Client: The target is a surface-adhesin protein E-like domain-containing protein from Chromobacteriaceae: MKTWVGLCLATLALSAQAAPLADWSVYRQGEALELAVDLASIWREDGLIHFVNQERFAERQYEKGYDVNFHIRRTTGYADCAKYRYAFVSSAYYTASNRHVWSTLYPLPRYSWTWQPVYENSVADAMMRVVCTAGKTASSKKSNRP

The starting antibody Fv is: VH: QVQLQESGPGLVKPSETLSLTCTVSGFPVRYRFLHWVRQAPGKGLEWLGVIDDPVTTKYNTPFTSRLTISVDTSKNQFSLKLSSVTAADTAVYYCARNSVDRIKHWGQGTLVTVSS VL: EIVLTQSPDFQSVTPKEKVTITCRASQSISSYLHWYQQKPDQSPKLLIKHASTLLSGIPSRFSGSGSGTDFTLTINSLEAEDAATYYCQQNYEYPLTFGQGTKLEIK

Here is the predicted structure of the unmutated complex.
């Protein structure tokens, strides 16, 4: 009597941790481009406001520096609401159907940040109004140095 | 595993250009923060410069007129050129790379001697 | 430019003794200070990041402290293998700078 016990491949039970749902606040909308800030990404960190900005393009775009084609670019930044300036520190690139294509590996270290001034009535001003308004009541992130 | 290896001439004549290449394995050089650091014999470490963005370099102040750092993503390499060298440029040259926000990965170093 | 000044430049130490190396920055650099160990004819090795965080695989006899302008590397109960030159390095702003180094020898 031969009993074949099938080799049970141990499937690694990946703990599918649900990502926090994004809460996109659109601050500019046109036929070619929609701009939004993820309100769920806003928290206080080291005297700055963390945020994620989204650019959704109608047409496929090309980022020369990273050699990447995309329709959606999500960019993490920090806002200095007291001095009214911001710095983008990392990026992620997606297809129109929200499939991940590529992203930067780590946020830029503080010493390499380029602070961008914000001019009245600019696109960046619209973004900063959302970020700094939401940031007034945002929770602090616990410090966890990389 | 990330590994870096310097290569280039060990001997360079005064007034000429020192040229080194760093070959990187286990990590694409397009993920930037690629440094050059040197150490003169018996002396301390001296940071020369970095590529910290696809088209942006930063150089230590004494080297701003003589130093060029560049990247070749197709070969997974980055390079150093130091023009108008003198005996003071004799050193071990290290290429290095950040982990997150600080230098962690170093090449083994290559001695370059500037001599007639 | 931020100058890092280490003390002492050189120290000859008996095994098992406690060693303290200091690094002073010419301006506040918060905790953006890192410690490297370099043994003869070897590349530098990162020991401590952000003033006080020990890297994985580094013996617990090493510790770091400080913030702002004054920083300390401590080796509790020195081992023979710790004979090396130690450098502090700041990455608070460009240009990135190293201290001049502290050479430790074992008696």
């Amino acid at each position: 009597m031969k009993t074949w016990v099938g080799l049970c491949l141990a499937t690694l039970a990946l703990s599918a941790q649900a990502a926090p749902l994004a809460d996109w606040s659109v601050y500019r909308q046109g036929e070619a481009l929609e701009l939004a800030v993820d309100l769920a990404s806003i928290w206080r960190e080291d005297g700055l406001i963390h945020f994620v900005n989204q650019e959704r393009f109608a047409e496929r775009q090309y980022e020369k520096g990273y050699d990447v084609n995309f329709h959606i670019r999500r960019t993490t930044g920090y806002a200095d609401c007291a001095k009214y300036r911001y710095a983008f520190v990392s990026s992620a690139y997606y297809t129109a159907s929200n499939r991940h294509v590529w992203s930067t590996l780590y946020p830029l270290p503080r010493y390499s940040w380029t602070w961008q001034p914000v001019y009245e009535n600019s696109v960046a001003d619209a973004m900063m109004r959302v970020v700094c308004t939401a940031g007034k009541t945002a929770s602090s992130k616990k410090s966890n140095r990389p | 595993q990330v590994q870096l290896q310097e290569s280039g001439p060990g001997l360079v004549k005064p007034s000429e250009t020192l040229s080194l290449t760093c070959t990187v394995s286990g990590f694409p050089v397009r993920y930037r923060f690629l440094h050059w650091v040197r150490q003169a014999p018996g002396k301390g470490l001296e940071w020369l410069g970095v590529i910290d963005d696809p088209v942006t370099t930063k150089y230590n102040t004494p080297f701003t007129s003589r130093l060029t750092i560049s990247v070749d993503t197709s070969k997974n390499q980055f390079s150093l050129k130091l023009s108008s060298v003198t005996a003071a440029d004799t050193a071990v040259y290290y290429c290095a790379r950040n982990s997150v926000d600080r230098i962690k990965h170093w090449g083994q170093g290559t001695l370059v001697t500037v001599s007639s | 430019e931020i100058v890092l000044t280490q003390s002492p430049d050189f120290q000859s130490v008996t095994p098992k003794e406690k060693v303290t190396i200091t690094c002073r920055a010419s301006q506040s650099i918060s905790s953006y200070l890192h410690w490297y160990q370099q043994k003869p004819d070897q590349s530098p090795k990162l020991l401590i990041k952000h003033a006080s965080t020990l890297l994985s695989g580094i013996p617990s006899r090493f510790s770091g402290s400080g913030s702002g302008t004054d920083f300390t590397l401590t080796i509790n109960s020195l081992e023979a293998e710790d004979a090396a030159t130690y450098y502090c390095q700041q990455n608070y702003e460009y240009p990135l700078t190293f201290g001049q180094g502290t050479k430790l020898e074992i008696k």

Consultant: All structures and outcomes here are computed predictions, judged at the binding interface, rather than measurements.

Client: Numbering sequentially along each chain, the first mutant is heavy R97W. This CDR-H3 arginine grazes target L105. If the starting design acquires it, which way does binding move?

Consultant: Sharply downward, the prediction says. No reliable bound arrangement emerges. So faint a contact hardly explains that; tryptophan may disturb the base of the loop.

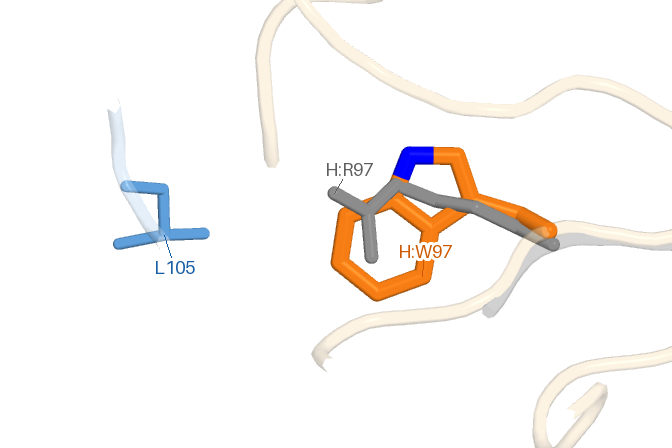
Heavy R97W near target L105, with the old side chain gray, the new one orange and the target blue. In every panel, a dashed line is a polar contact in that particular model; the text follows the consensus of the predictions, so the two can differ.

Client: Heavy N98, next door, hydrogen-bonds to target Y111. Does N98Y favour binding or disfavour it?

Consultant: It is predicted to disfavour it strongly. The binder's placement becomes uncertain, perhaps because tyrosine is too long to reproduce that bond.

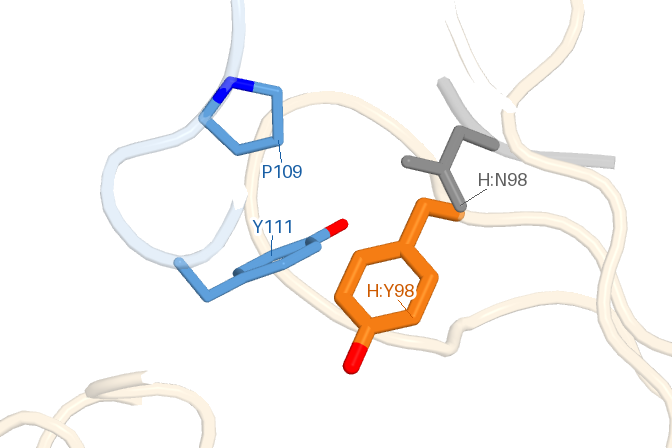
Heavy N98Y beside target P109 and Y111.

Client: Light L96, in CDR-L3, rests against target Y111. Is L96V beneficial, detrimental or neutral?

Consultant: Highly detrimental, as modelled, with no dependable docking. Valine is still hydrophobic, but probably too short to support the ring.

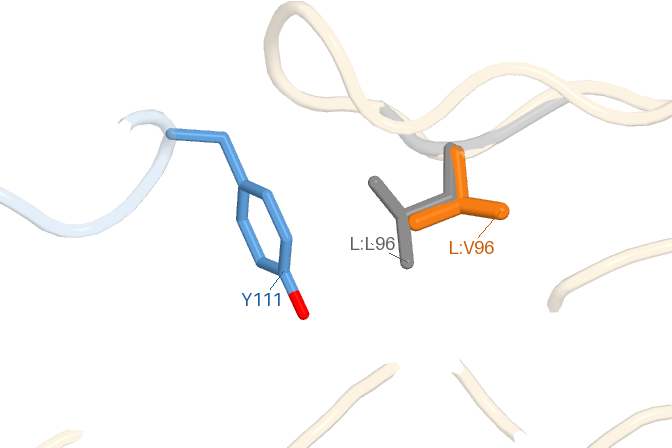
Light L96V beside target Y111.

Client: Heavy D101, in CDR-H3, lies against target P109. Does the antibody bind better with D101L?

Consultant: No, predicted binding is far worse, and the complex is poorly defined. Leucine might seem a natural partner for proline, but this site may need polarity or charge.

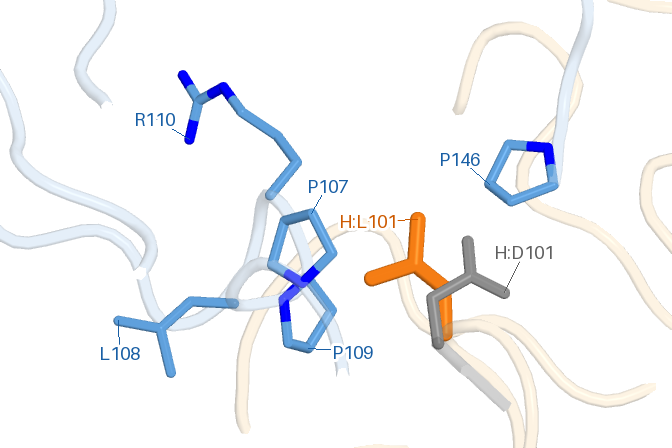
Heavy D101L among target P107, L108, P109, R110 and P146.

Client: Light Y32, in CDR-L1, leans on target R110. Where would Y32H take binding?

Consultant: Downward, by prediction, leaving no trustworthy placement. Histidine is smaller and mostly neutral, so it may give up contact without adding much attraction to arginine.

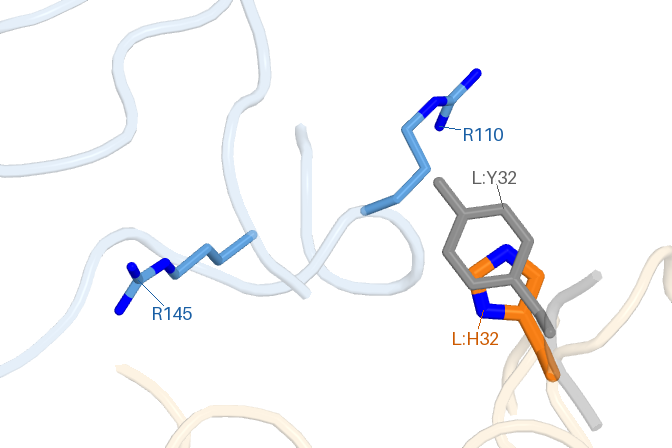
Light Y32H near target R110 and R145.

Client: Heavy D52, in CDR-H2, just brushes target S112. Does D52L help binding or hinder it?

Consultant: It is expected to hinder it greatly. No convincing complex forms, possibly because leucine cannot hydrogen-bond with the serine or with its own neighbours.

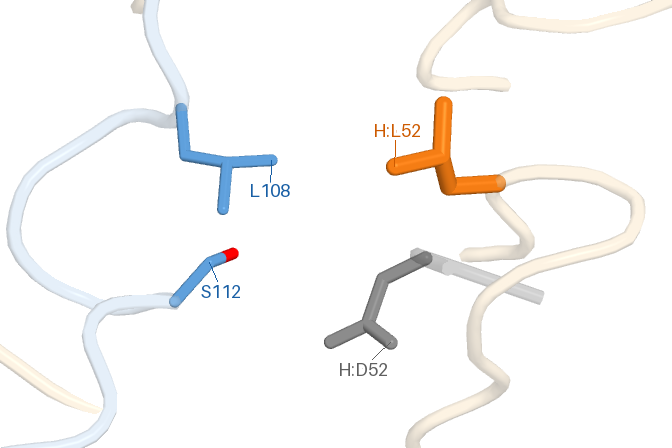
Heavy D52L near target L108 and S112.

Client: Back to heavy D101, against target P109. Which label fits D101N: beneficial, detrimental or neutral?

Consultant: Severely detrimental in the prediction, and the docking is again unreliable. Asparagine keeps roughly the same size and stays polar, which suggests the negative charge itself matters.

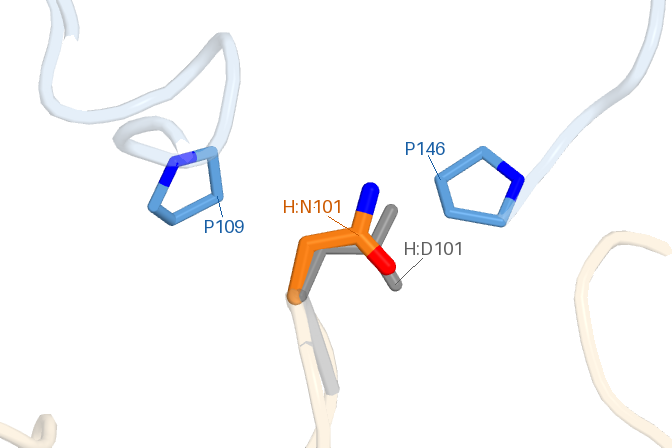
Heavy D101N near target P109 and P146.

Client: Light Y94, in CDR-L3, covers target Y111 and S112. Is binding better with Y94N?

Consultant: No, it is computed to be much worse. The binder finds no clear position; a small amide probably cannot replace the broad aromatic surface.

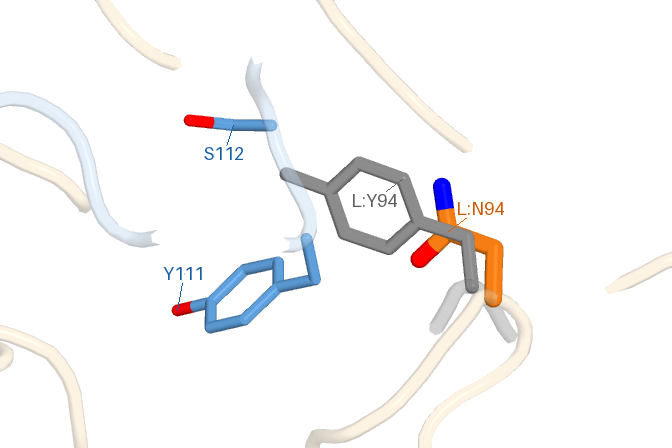
Light Y94N beside target Y111 and S112.

Client: Heavy R102, in CDR-H3, has a glancing contact with target P146. Which direction would binding go with R102L?

Consultant: Downward is the expectation, with the binding mode unresolved. That slight contact explains little, though leucine does remove charge and hydrogen-bond donors.

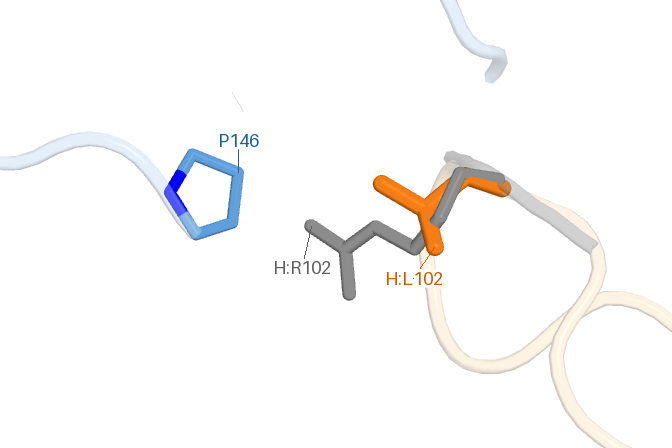
Heavy R102L near target P146.

Client: Heavy F33, in CDR-H1, nestles among target L108, P109, Y111 and S112. Does F33Y favour binding or disfavour it?

Consultant: It disfavours predicted binding, and the fit becomes doubtful. Such a closely surrounded ring may have no room for a hydroxyl.

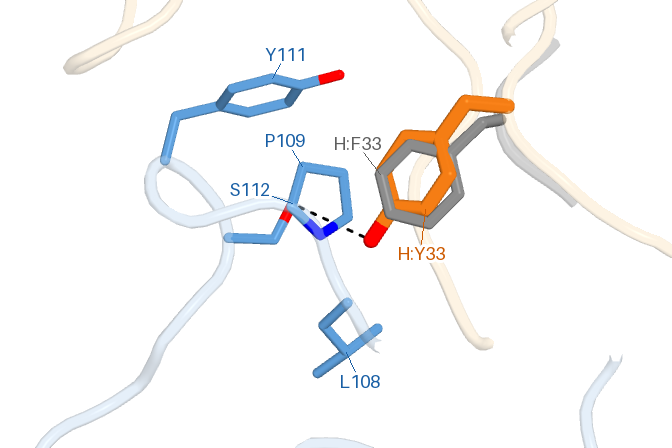
Heavy F33Y among target L108, P109, Y111 and S112.

Client: Return to light Y32, against target R110. How would you label Y32E?

Consultant: Strongly beneficial, as predicted, so it displaces the start as the best design so far. The glutamate keeps contact with target R110 and forms a salt bridge with R145. The binder shifts, heavy D101 also pairs with target R145, and light N91 gains a backbone-to-backbone hydrogen bond with target Y111. A negative charge probably suits these two arginines in a way histidine cannot.

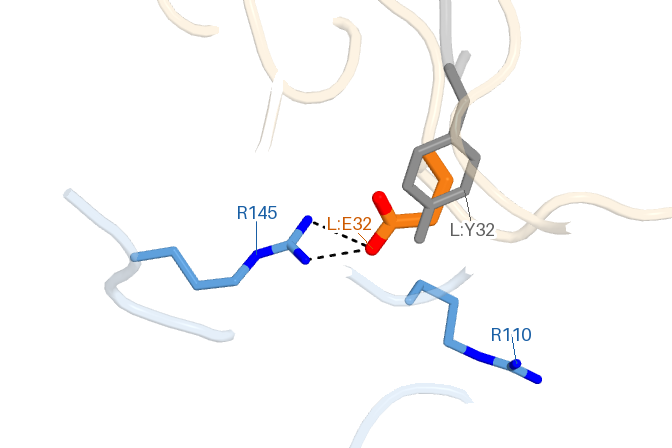
Light Y32E with target R110 and R145.

Client: In that design, heavy R102 hydrogen-bonds to the backbone of target P146. Does R102W bind better?

Consultant: No, far worse in the model, with no credible placement. A rigid indole probably cannot reach the backbone as flexible arginine does.

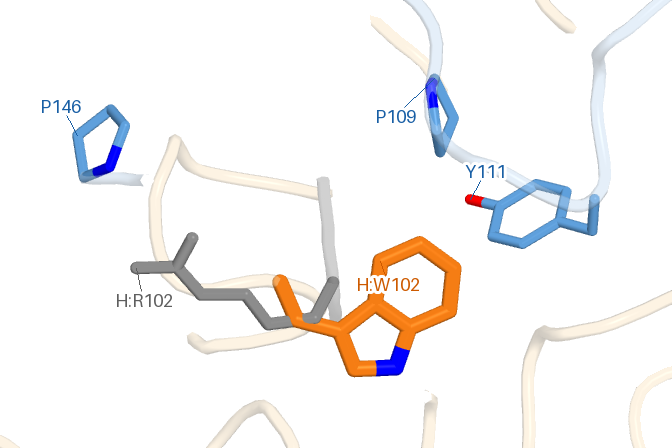
Heavy R102W near target P109, Y111 and P146.

Client: Heavy R32, in CDR-H1, skims target L108. If the best design so far acquires R32T, which way does binding move?

Consultant: Steeply downward, by computation. Threonine makes no consistent target contact, and the binder shifts. The small lost contact is a poor explanation; arginine may help position the loops.

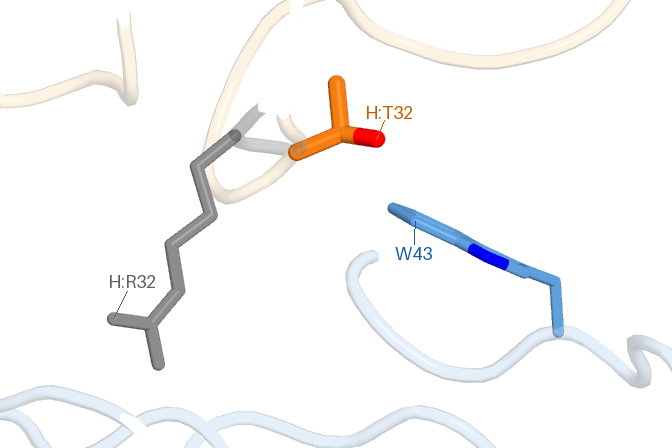
Heavy R32T with target W43.

Client: Take heavy R102 again, with its bond to the target P146 backbone. Is R102M favourable or unfavourable?

Consultant: Very unfavourable for predicted binding. Methionine has no lasting hold on the target, and the binder docks differently. With leucine, tryptophan and now flexible methionine all losing, arginine's charged, hydrogen-bonding tip looks important.

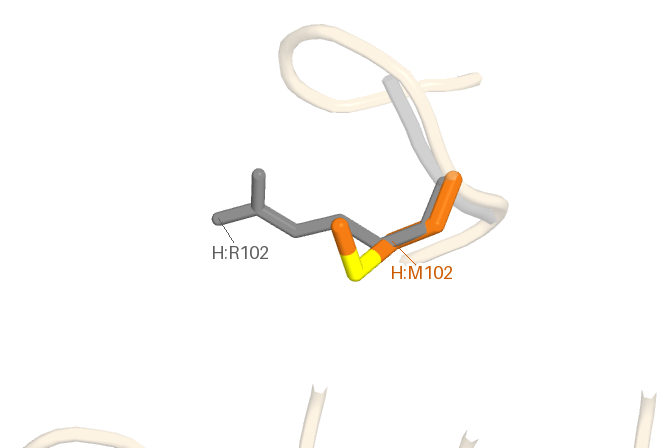
Heavy R102M, with no target residue close enough to be drawn.

Client: Heavy S99, in CDR-H3, makes no regular contact with the target. Is S99Y beneficial, detrimental or neutral?

Consultant: Beneficial, as modelled, and it joins light Y32E in the best design so far. The tyrosine just reaches target Y106. It may add a little aromatic surface, though so light a touch doesn't fully explain the gain.

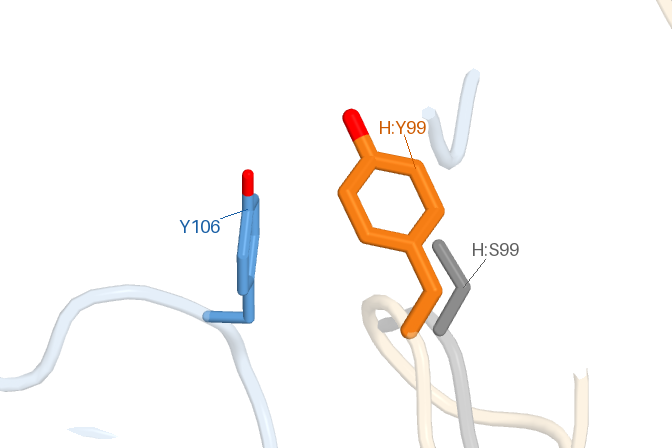
Heavy S99Y near target Y106.

Client: Light E93, in CDR-L3, grazes target Y111. Does E93Q improve binding?

Consultant: No, predicted binding is about the same, so the replacement is not kept. Glutamine grazes the same residue, suggesting the charge matters little here.

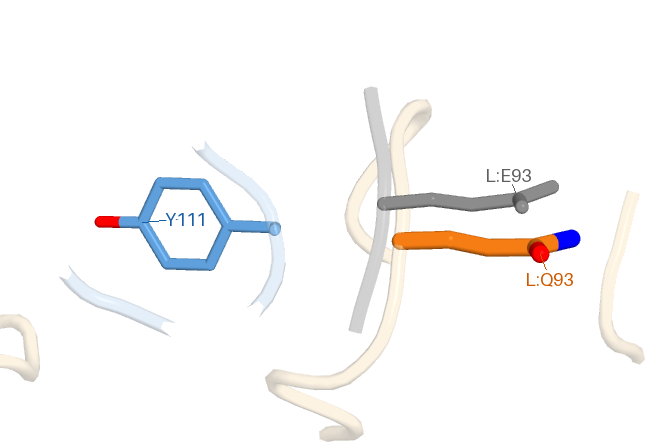
Light E93Q near target Y111.

Client: Heavy P54, in CDR-H2, has no persistent target contact. Where would P54A move binding?

Consultant: Upward, the prediction says, and it is kept. Alanine settles against target G65 and Y66. Heavy Y31 gains a hydrogen bond to the target Y66 backbone and contacts with Y66 and W102, while heavy D52 loses a hydrogen bond to target S112. Removing proline's constraint may let the loops fit this patch more closely.

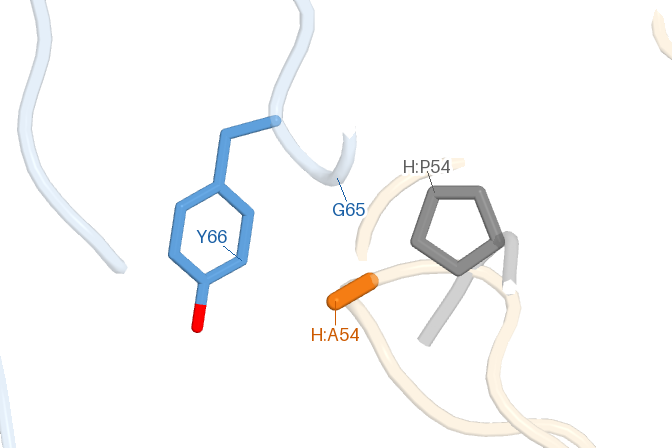
Heavy P54A beside target G65 and Y66.

Client: Which design is best overall?

Consultant: The one combining light Y32E, heavy S99Y and heavy P54A. It is predicted to bind far better than the start, with a confidently modelled interface: VH: QVQLQESGPGLVKPSETLSLTCTVSGFPVRYRFLHWVRQAPGKGLEWLGVIDDAVTTKYNTPFTSRLTISVDTSKNQFSLKLSSVTAADTAVYYCARNYVDRIKHWGQGTLVTVSS VL: EIVLTQSPDFQSVTPKEKVTITCRASQSISSELHWYQQKPDQSPKLLIKHASTLLSGIPSRFSGSGSGTDFTLTINSLEAEDAATYYCQQNYEYPLTFGQGTKLEIK

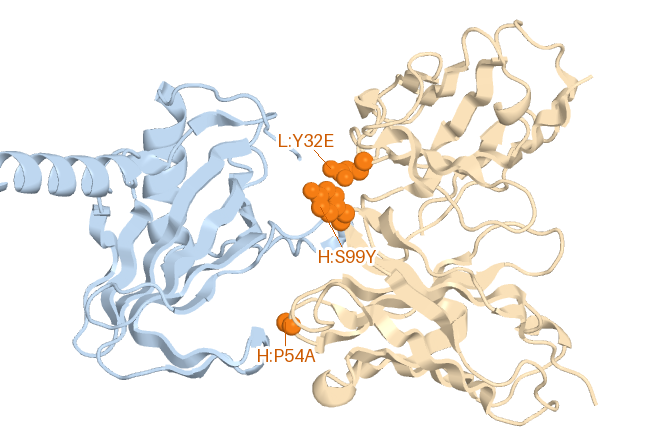
The whole final complex, target pale blue and binder pale orange, with side chains that differ from the start as orange spheres.

Client: What does this target want from a binder?

Consultant: The predictions favour a close fit around target L108 to S112, especially Y111. That means aromatic rings at heavy F33 and light Y94, leucine's reach at light L96, and hydrogen bonds from heavy N98 and the light N91 backbone.

They also favour acids at light 32 and heavy 101 facing target R145, and arginine at heavy 102 to reach the target P146 backbone. Alanine at heavy 54, alongside heavy Y31, suits the patch around target Y66, and tyrosine at heavy 99 helps near target Y106.

They argue against enlarging heavy F33 or N98, shrinking light Y94 or L96, and removing the charge of heavy D101 or R102. Heavy R32, D52 and R97 also look best left alone: each has only a faint contact when replaced, yet the replacement carries a large predicted cost.